# Mutational analysis of a minibinder against a GIY-YIG nuclease family protein

The target is a GIY-YIG nuclease family protein from Alphaproteobacteria.

Target sequence: MVRTFHVYILTSVNRNVMYVGVTNNLENRLAEHRSGKGSAFTRRYQVHTLVHAEEYQYIEDAIAREKEIKGWRRSKKDALIEVTNPSWADLFETMVVIDPSLRSG

Starting minibinder: METLLEIAKKHPKNHITVMHRAYLKLKEGKISKEEFLEVVSFFAKRHPESTQKLLDRIKEKLPILQ

Computed backbone of the complex, before any changes:
Amino acid sequence: MVRTFHVYILTSVNRNVMYVGVTNNLENRLAEHRSGKGSAFTRRYQVHTLVHAEEYQYIEDAIAREKEIKGWRRSKKDALIEVTNPSWADLFETMVVIDPSLRSG
Amino acid sequence: METLLEIAKKHPKNHITVMHRAYLKLKEGKISKEEFLEVVSFFAKRHPESTQKLLDRIKEKLPILQ
């Protein structure tokens, strides 16, 4: 089984707050954020909308990309997202099966 | 006007984003099943397990793909 890594960007619903992260299991990490078991930052600011994801084979490449994106001005982060996701759609909707017992987040 | 396949080829690391975008266009009737599957095939060569997982989830949402 080939292990891969993702550099991802979450936003709040109104897009005012962004979180850039890296993970070896994006689906699980997103489920953690949405269930309230994510970082204190993403829980406090409701940063749950997945708007960008890049896949890497090597962790060092993913970490370097994460650091690069974190250093950008907001307008450059916005431009990156809009290149592939101009509607800022929540990518989470196609990645995980949502438990039917959960009504809203 | 740039097709979804052209976008996929320019952004081979962004298969999650581009497949989600293809899903929305198929759901809205803006592309055909064939056009959608072309994008899937492109990414399956590069990210076979991840692409299949996404496709399986999309099939659960859109019976037209069954």

None of these binders has been made or assayed; all structures and binding effects are computed predictions.

## Step 1. His20Trp

Predicted binding with His20Trp is weaker than for the parent sequence (the best design so far, here the starting binder). His20, in binder helix 2, packs against target Leu91 and Thr94 and hydrogen-bonds to the latter. Tryptophan yields no reliable model of the complex, perhaps because it is too bulky.

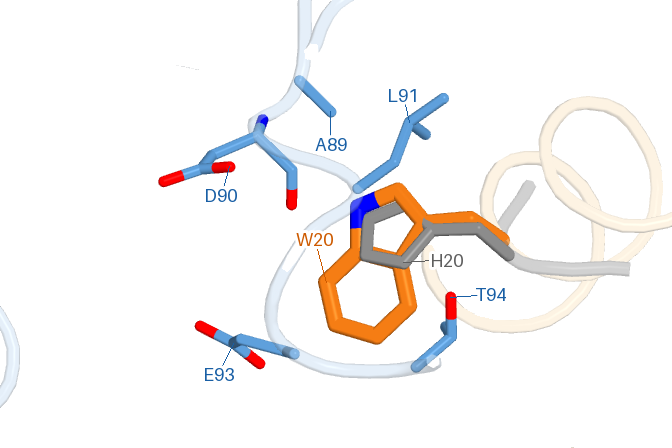
His20Trp near target Leu91 and Thr94, with the old side chain gray, the new one orange and target residues blue. Here and below, any dashes link polar atoms that lie close in one sampled model; some don't hold up in repeat predictions, and the text doesn't count them.

## Step 2. Leu54Gly

The binder carrying Leu54Gly is predicted to underperform the parent sequence. Leu54, in helix 4, rests against target Met95, whereas glycine only grazes target Val97, and binder His15 loses contact with target Glu55. Removing the side chain probably leaves a gap and may loosen the helix.

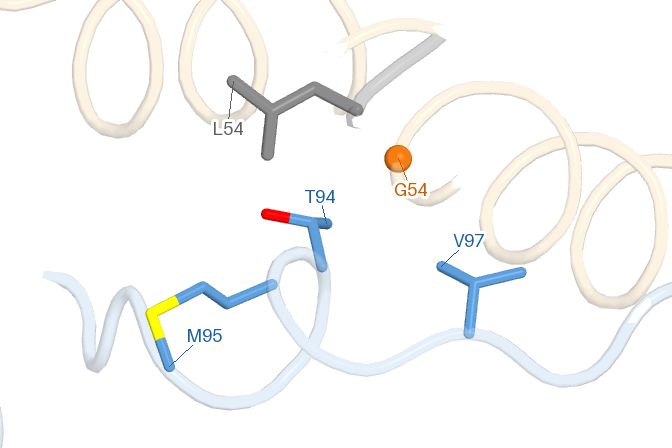
Leu54Gly beside target Thr94, Met95 and Val97.

## Step 3. Lys13Ser+Ile16Trp

Lys13Ser+Ile16Trp weakens predicted binding. The binder's loop residue Lys13 pairs its backbone with target Glu55, while Ile16 in helix 2 sits against target Ala53, Leu91 and Met95. The variant cannot be placed confidently. Crowding of this hydrophobic patch is plausible, but the two mutations cannot be separated.

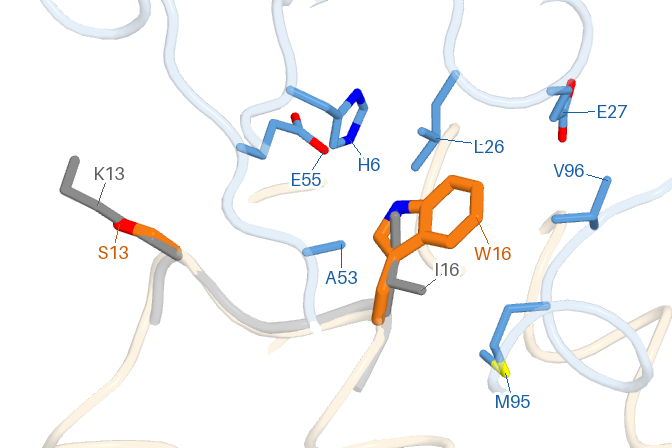
Lys13Ser+Ile16Trp near target Ala53, Glu55 and Met95.

## Step 4. Arg57Tyr

With Arg57Tyr, the binder is expected to bind worse. Arg57, in helix 4, touches target Val97; tyrosine adds a hydrogen bond to that residue's backbone and reaches target Ile98 and Pro100. Losses elsewhere, including the salt bridge from binder Lys53 to target Glu27, may outweigh these gains.

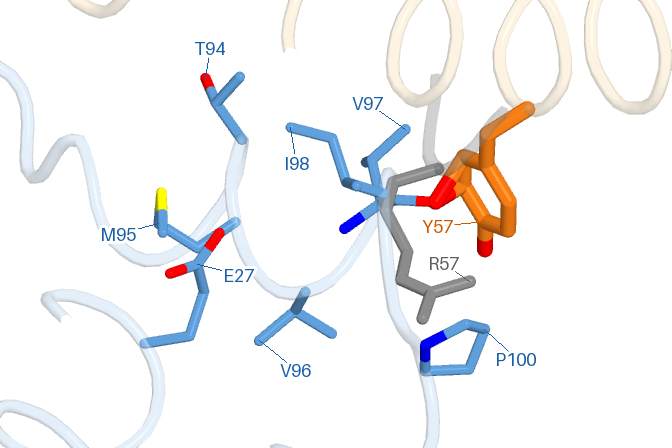
Arg57Tyr beside target Val97, Ile98 and Pro100.

## Step 5. His15Asn

Predicted binding with His15Asn is far stronger than for the parent sequence. Histidine, in helix 2, merely packs against target Glu55. Asparagine also hydrogen-bonds to it, as binder Ser50 now does, suggesting that a compact amide suits this carboxylate. The variant becomes the parent sequence.

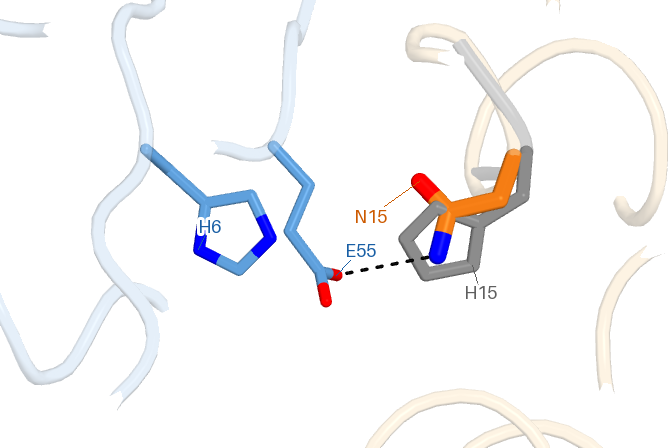
His15Asn with target His6 and Glu55.

## Step 6. Asn15Phe

The Asn15Phe variant is predicted to fall far short of the parent sequence. Phenylalanine makes no persistent target contact, and the hydrogen bonds from binder positions 15 and 50 to target Glu55 both disappear. A large nonpolar ring appears poorly suited to this acidic site.

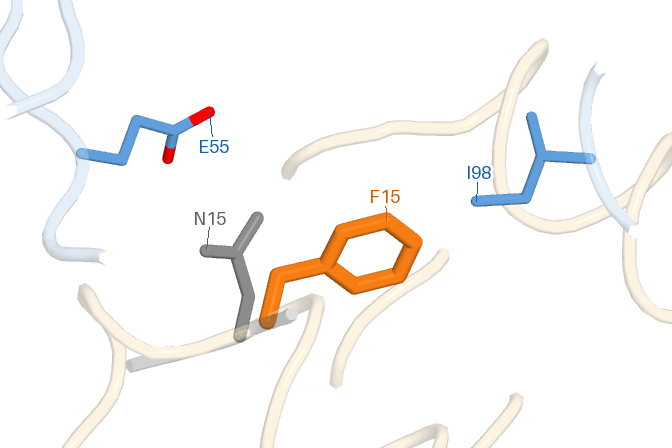
Asn15Phe with target Glu55 and Ile98.

## Step 7. Lys61Gln

Lys61Gln reduces predicted affinity. Lys61, in helix 4, hydrogen-bonds to the backbone of target Glu93, whereas the shorter, neutral glutamine lies against target Ile98. The binder's Lys53 also loses its salt bridge to target Glu27, so the cost may extend beyond one bond.

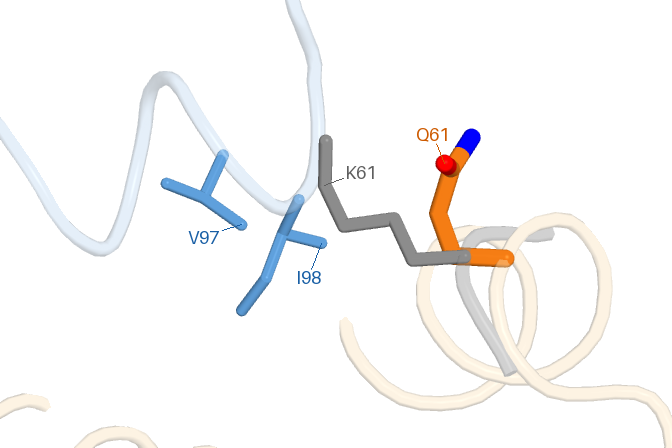
Lys61Gln near target Val97 and Ile98, with the old binder laid onto the new pose.

## Step 8. Lys13Arg+Asn15Lys

With Lys13Arg+Asn15Lys, modelled binding is poorer. Arg13 keeps the loop's contacts and adds a hydrogen bond to the backbone of target Glu55, while Lys15 forms a salt bridge with its side chain. However, binder Ile16, Tyr23 and His47 each lose a packing contact. Charge pairing seems insufficient, although neither mutation is isolated.

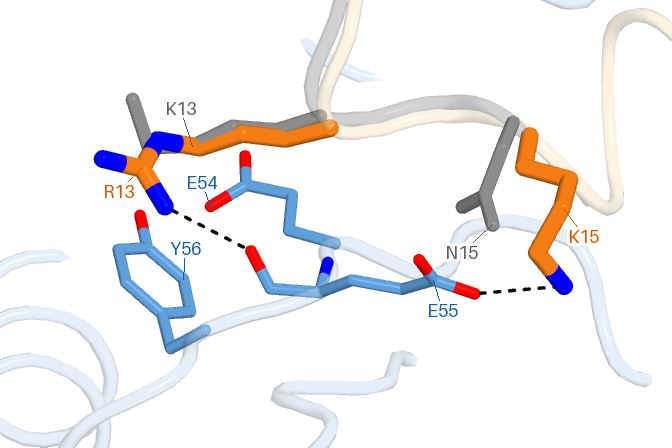
Lys13Arg+Asn15Lys beside target Glu54, Glu55 and Tyr56.

## Step 9. Glu60Met

Predicted binding with Glu60Met is about equal to that of the parent sequence, which is retained. Neither side chain at this helix 4 position contacts the target consistently, which probably explains the tolerance.

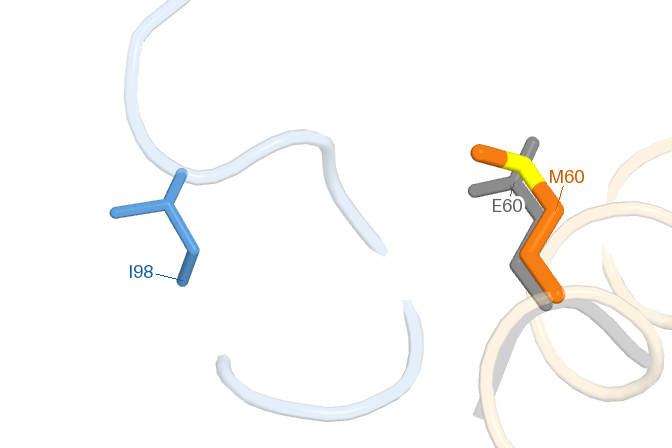
Glu60Met with target Ile98.

## Step 10. Asn15Ile+Arg57Met

The binder carrying Asn15Ile+Arg57Met trails the parent sequence in predicted affinity. Ile15 still touches target Glu55, but its side chain cannot hydrogen-bond. Met57 contacts target Met95 in place of Val96 and Val97. Either change could be responsible.

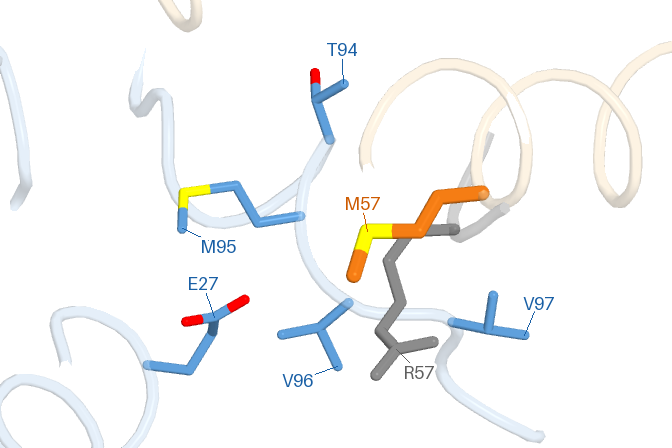
Arg57Met near target Met95, Val96 and Val97.

## Step 11. Ile16Ser+His20Phe

Ile16Ser+His20Phe greatly weakens predicted binding. In the parent sequence, Ile16 contacts target His6, Ala53, Leu91 and Met95, and His20 covers target Leu91 and Thr94. No dependable binding arrangement emerges for the variant, possibly because serine removes hydrophobic bulk while phenylalanine removes polarity.

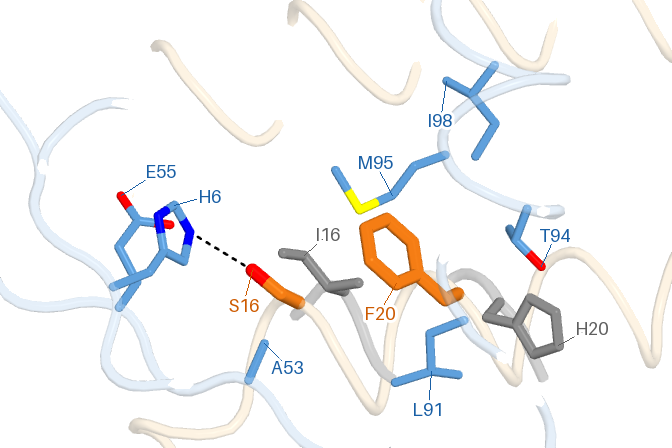
Ile16Ser+His20Phe near target Ala53, Leu91, Thr94 and Met95.

## Step 12. Leu54Gln

With Leu54Gln, the binder is expected to bind better. Leucine by now only brushes target Thr94 and Met95; glutamine packs against both and hydrogen-bonds to Thr94. Binder Arg57 and Ile58 also reach that threonine, and Lys61 gains a salt bridge to target Glu93. Together with the glycine result, this suggests a need for both reach and polarity. The mutation is carried forward.

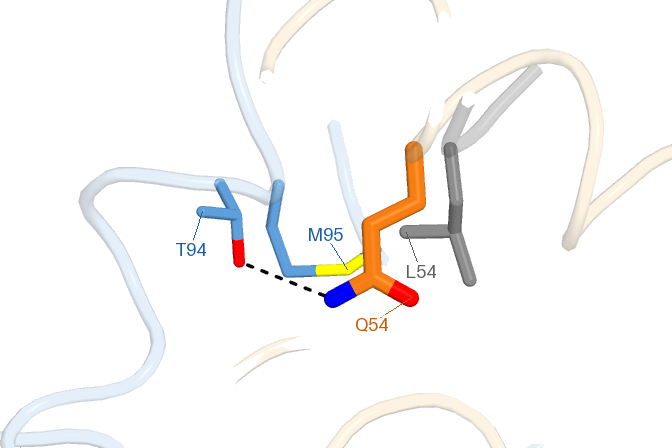
Leu54Gln beside target Thr94 and Met95.

## Step 13. Arg21Lys+His47Gln

Predicted binding with Arg21Lys+His47Gln is weaker than for the parent sequence. Arg21, in helix 2, hydrogen-bonds to the backbone of target Thr84 and packs against Pro86; lysine scarcely reaches either. In a binder loop, Gln47 loses histidine's hydrogen bond to target Glu55. Both losses may contribute.

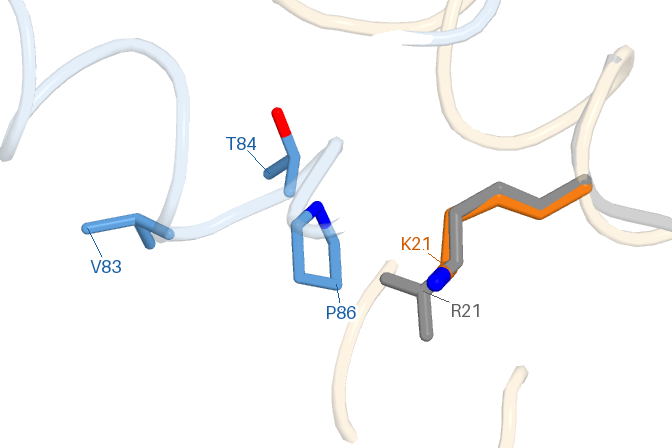
Arg21Lys near target Val83, Thr84 and Pro86.

## Step 14. His11Phe

The His11Phe variant is predicted to roughly match the parent sequence and is not adopted. Either ring at this loop position packs against target Val83 and Thr84. Binder Val18 gains contact with target Thr84 while binder Asn14 loses its bond to the target's Ala53 backbone, changes that may offset each other.

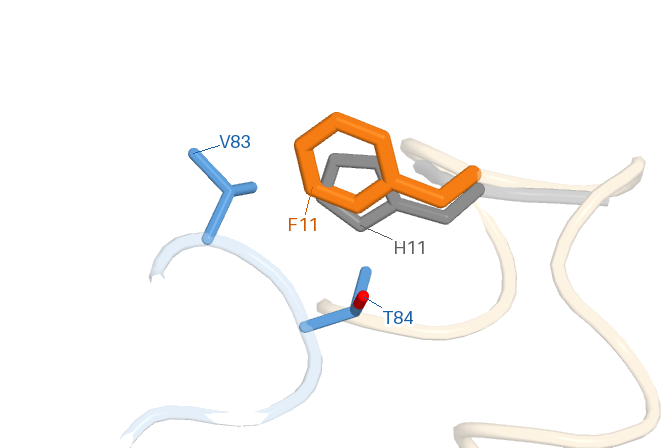
His11Phe beside target Val83 and Thr84.

## Step 15. His20Arg

His20Arg sharply lowers predicted affinity. Arginine still contacts target Leu91 and Thr94 but lacks the hydrogen bond to Thr94, and binder Ile16 loses its packing against target Ala53 and Leu91. Considered alongside tryptophan, this suggests that larger side chains disturb the fit of helix 2.

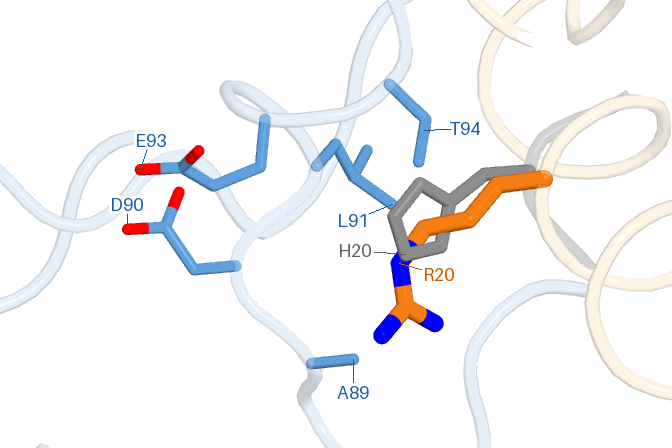
His20Arg near target Leu91, Glu93 and Thr94.

## Step 16. Asn15Thr

With Asn15Thr, modelled binding is worse. Threonine hydrogen-bonds to target Glu55 through both side chain and backbone, while binder Arg57 loses contact with target Val97. The local contacts do not explain the decline; a hydrogen bond alone apparently cannot substitute for asparagine.

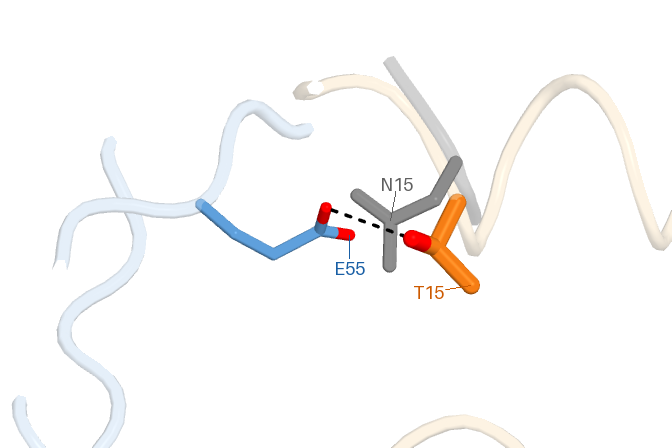
Asn15Thr beside target Glu55.

## Step 17. Ser50Tyr+Arg57Leu

Predicted binding with Ser50Tyr+Arg57Leu is far weaker than for the parent sequence. These helix 4 mutations remove Ser50's hydrogen bond to target Glu55 and Arg57's salt bridge to target Glu27. The binder shifts, the new residues only skim target Asp99 and Pro100, and binder Gln54 loses its bond to target Thr94. Losing two polar anchors together probably dislodges the helix.

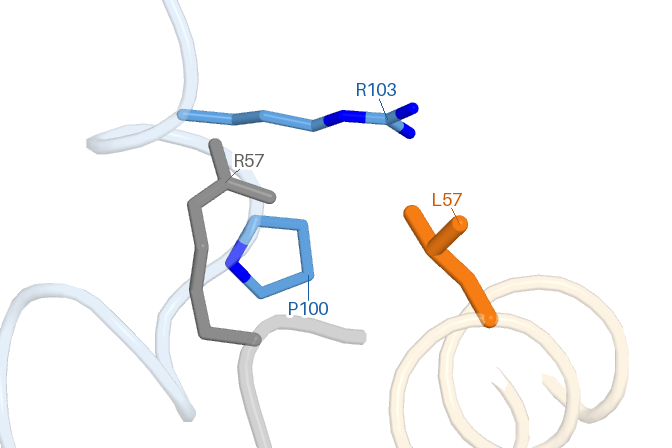
Arg57Leu near target Pro100 and Arg103, with the old binder laid onto the new pose.

## Step 18. Thr17Ala+Arg21Trp

The binder carrying Thr17Ala+Arg21Trp is predicted to outperform the parent sequence. In helix 2, Ala17 retains contact with target Thr84 and Leu91 but not Asn85. Trp21 gives up arginine's hydrogen bond and packs against target Thr84 and Pro86. Binder Asn14 switches its hydrogen bond from target Ala53 to Thr84, which binder Val18 now touches too. The small residue and broad ring may fit this loop well together; both are kept, and neither can be credited alone.

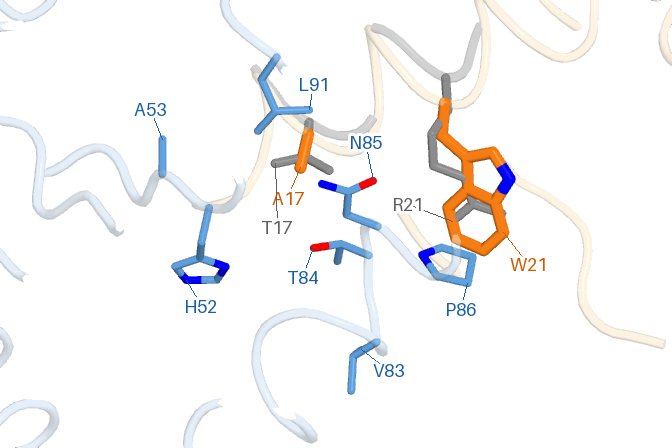
Thr17Ala+Arg21Trp near target Thr84, Asn85, Pro86 and Leu91.

## What the predictions favor

The best design is His15Asn+Thr17Ala+Arg21Trp+Leu54Gln. It is predicted to bind far better than the starting binder, and its interface is modelled with confidence.

Final sequence: METLLEIAKKHPKNNIAVMHWAYLKLKEGKISKEEFLEVVSFFAKRHPESTQKQLDRIKEKLPILQ

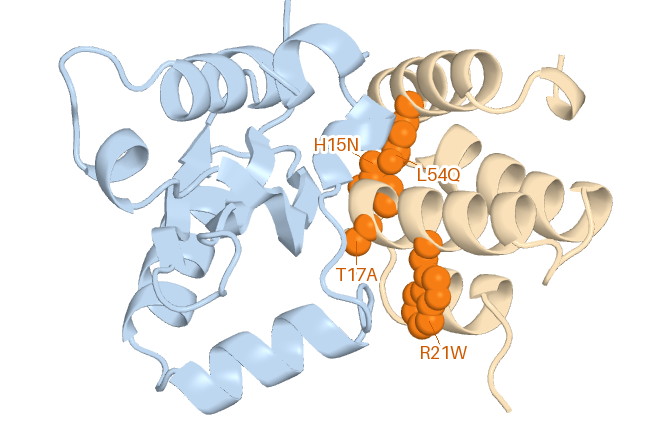
The final complex, with the target pale blue, the binder pale orange and side chains that differ from the start as orange spheres.

The predictions favor compact hydrogen-bonding side chains around target Glu55: binder Asn15 above all, supported by His47 and Ser50, with the backbone of Lys13 paired alongside. The target's Ala53, Leu91 and Met95 appear to suit a medium-sized hydrophobic residue such as binder Ile16, although that position was only altered in combination.

Target Thr94 is best served by binder His20 and Gln54, which both pack and hydrogen-bond, with the long, basic Arg57 and Lys61 nearby and the latter paired with target Glu93. The target's Thr84 to Pro86 loop favors packing by binder Ala17 and Trp21 as a pair. Binder positions 11 and 60 tolerate the single substitution tried at each.

The models argue against enlarging binder His20, removing the side chain at 54, placing nonpolar residues at 15, or trading Arg57 or Lys61 for neutral residues. A new local contact is no guarantee of better predicted binding, particularly when established contacts elsewhere are lost.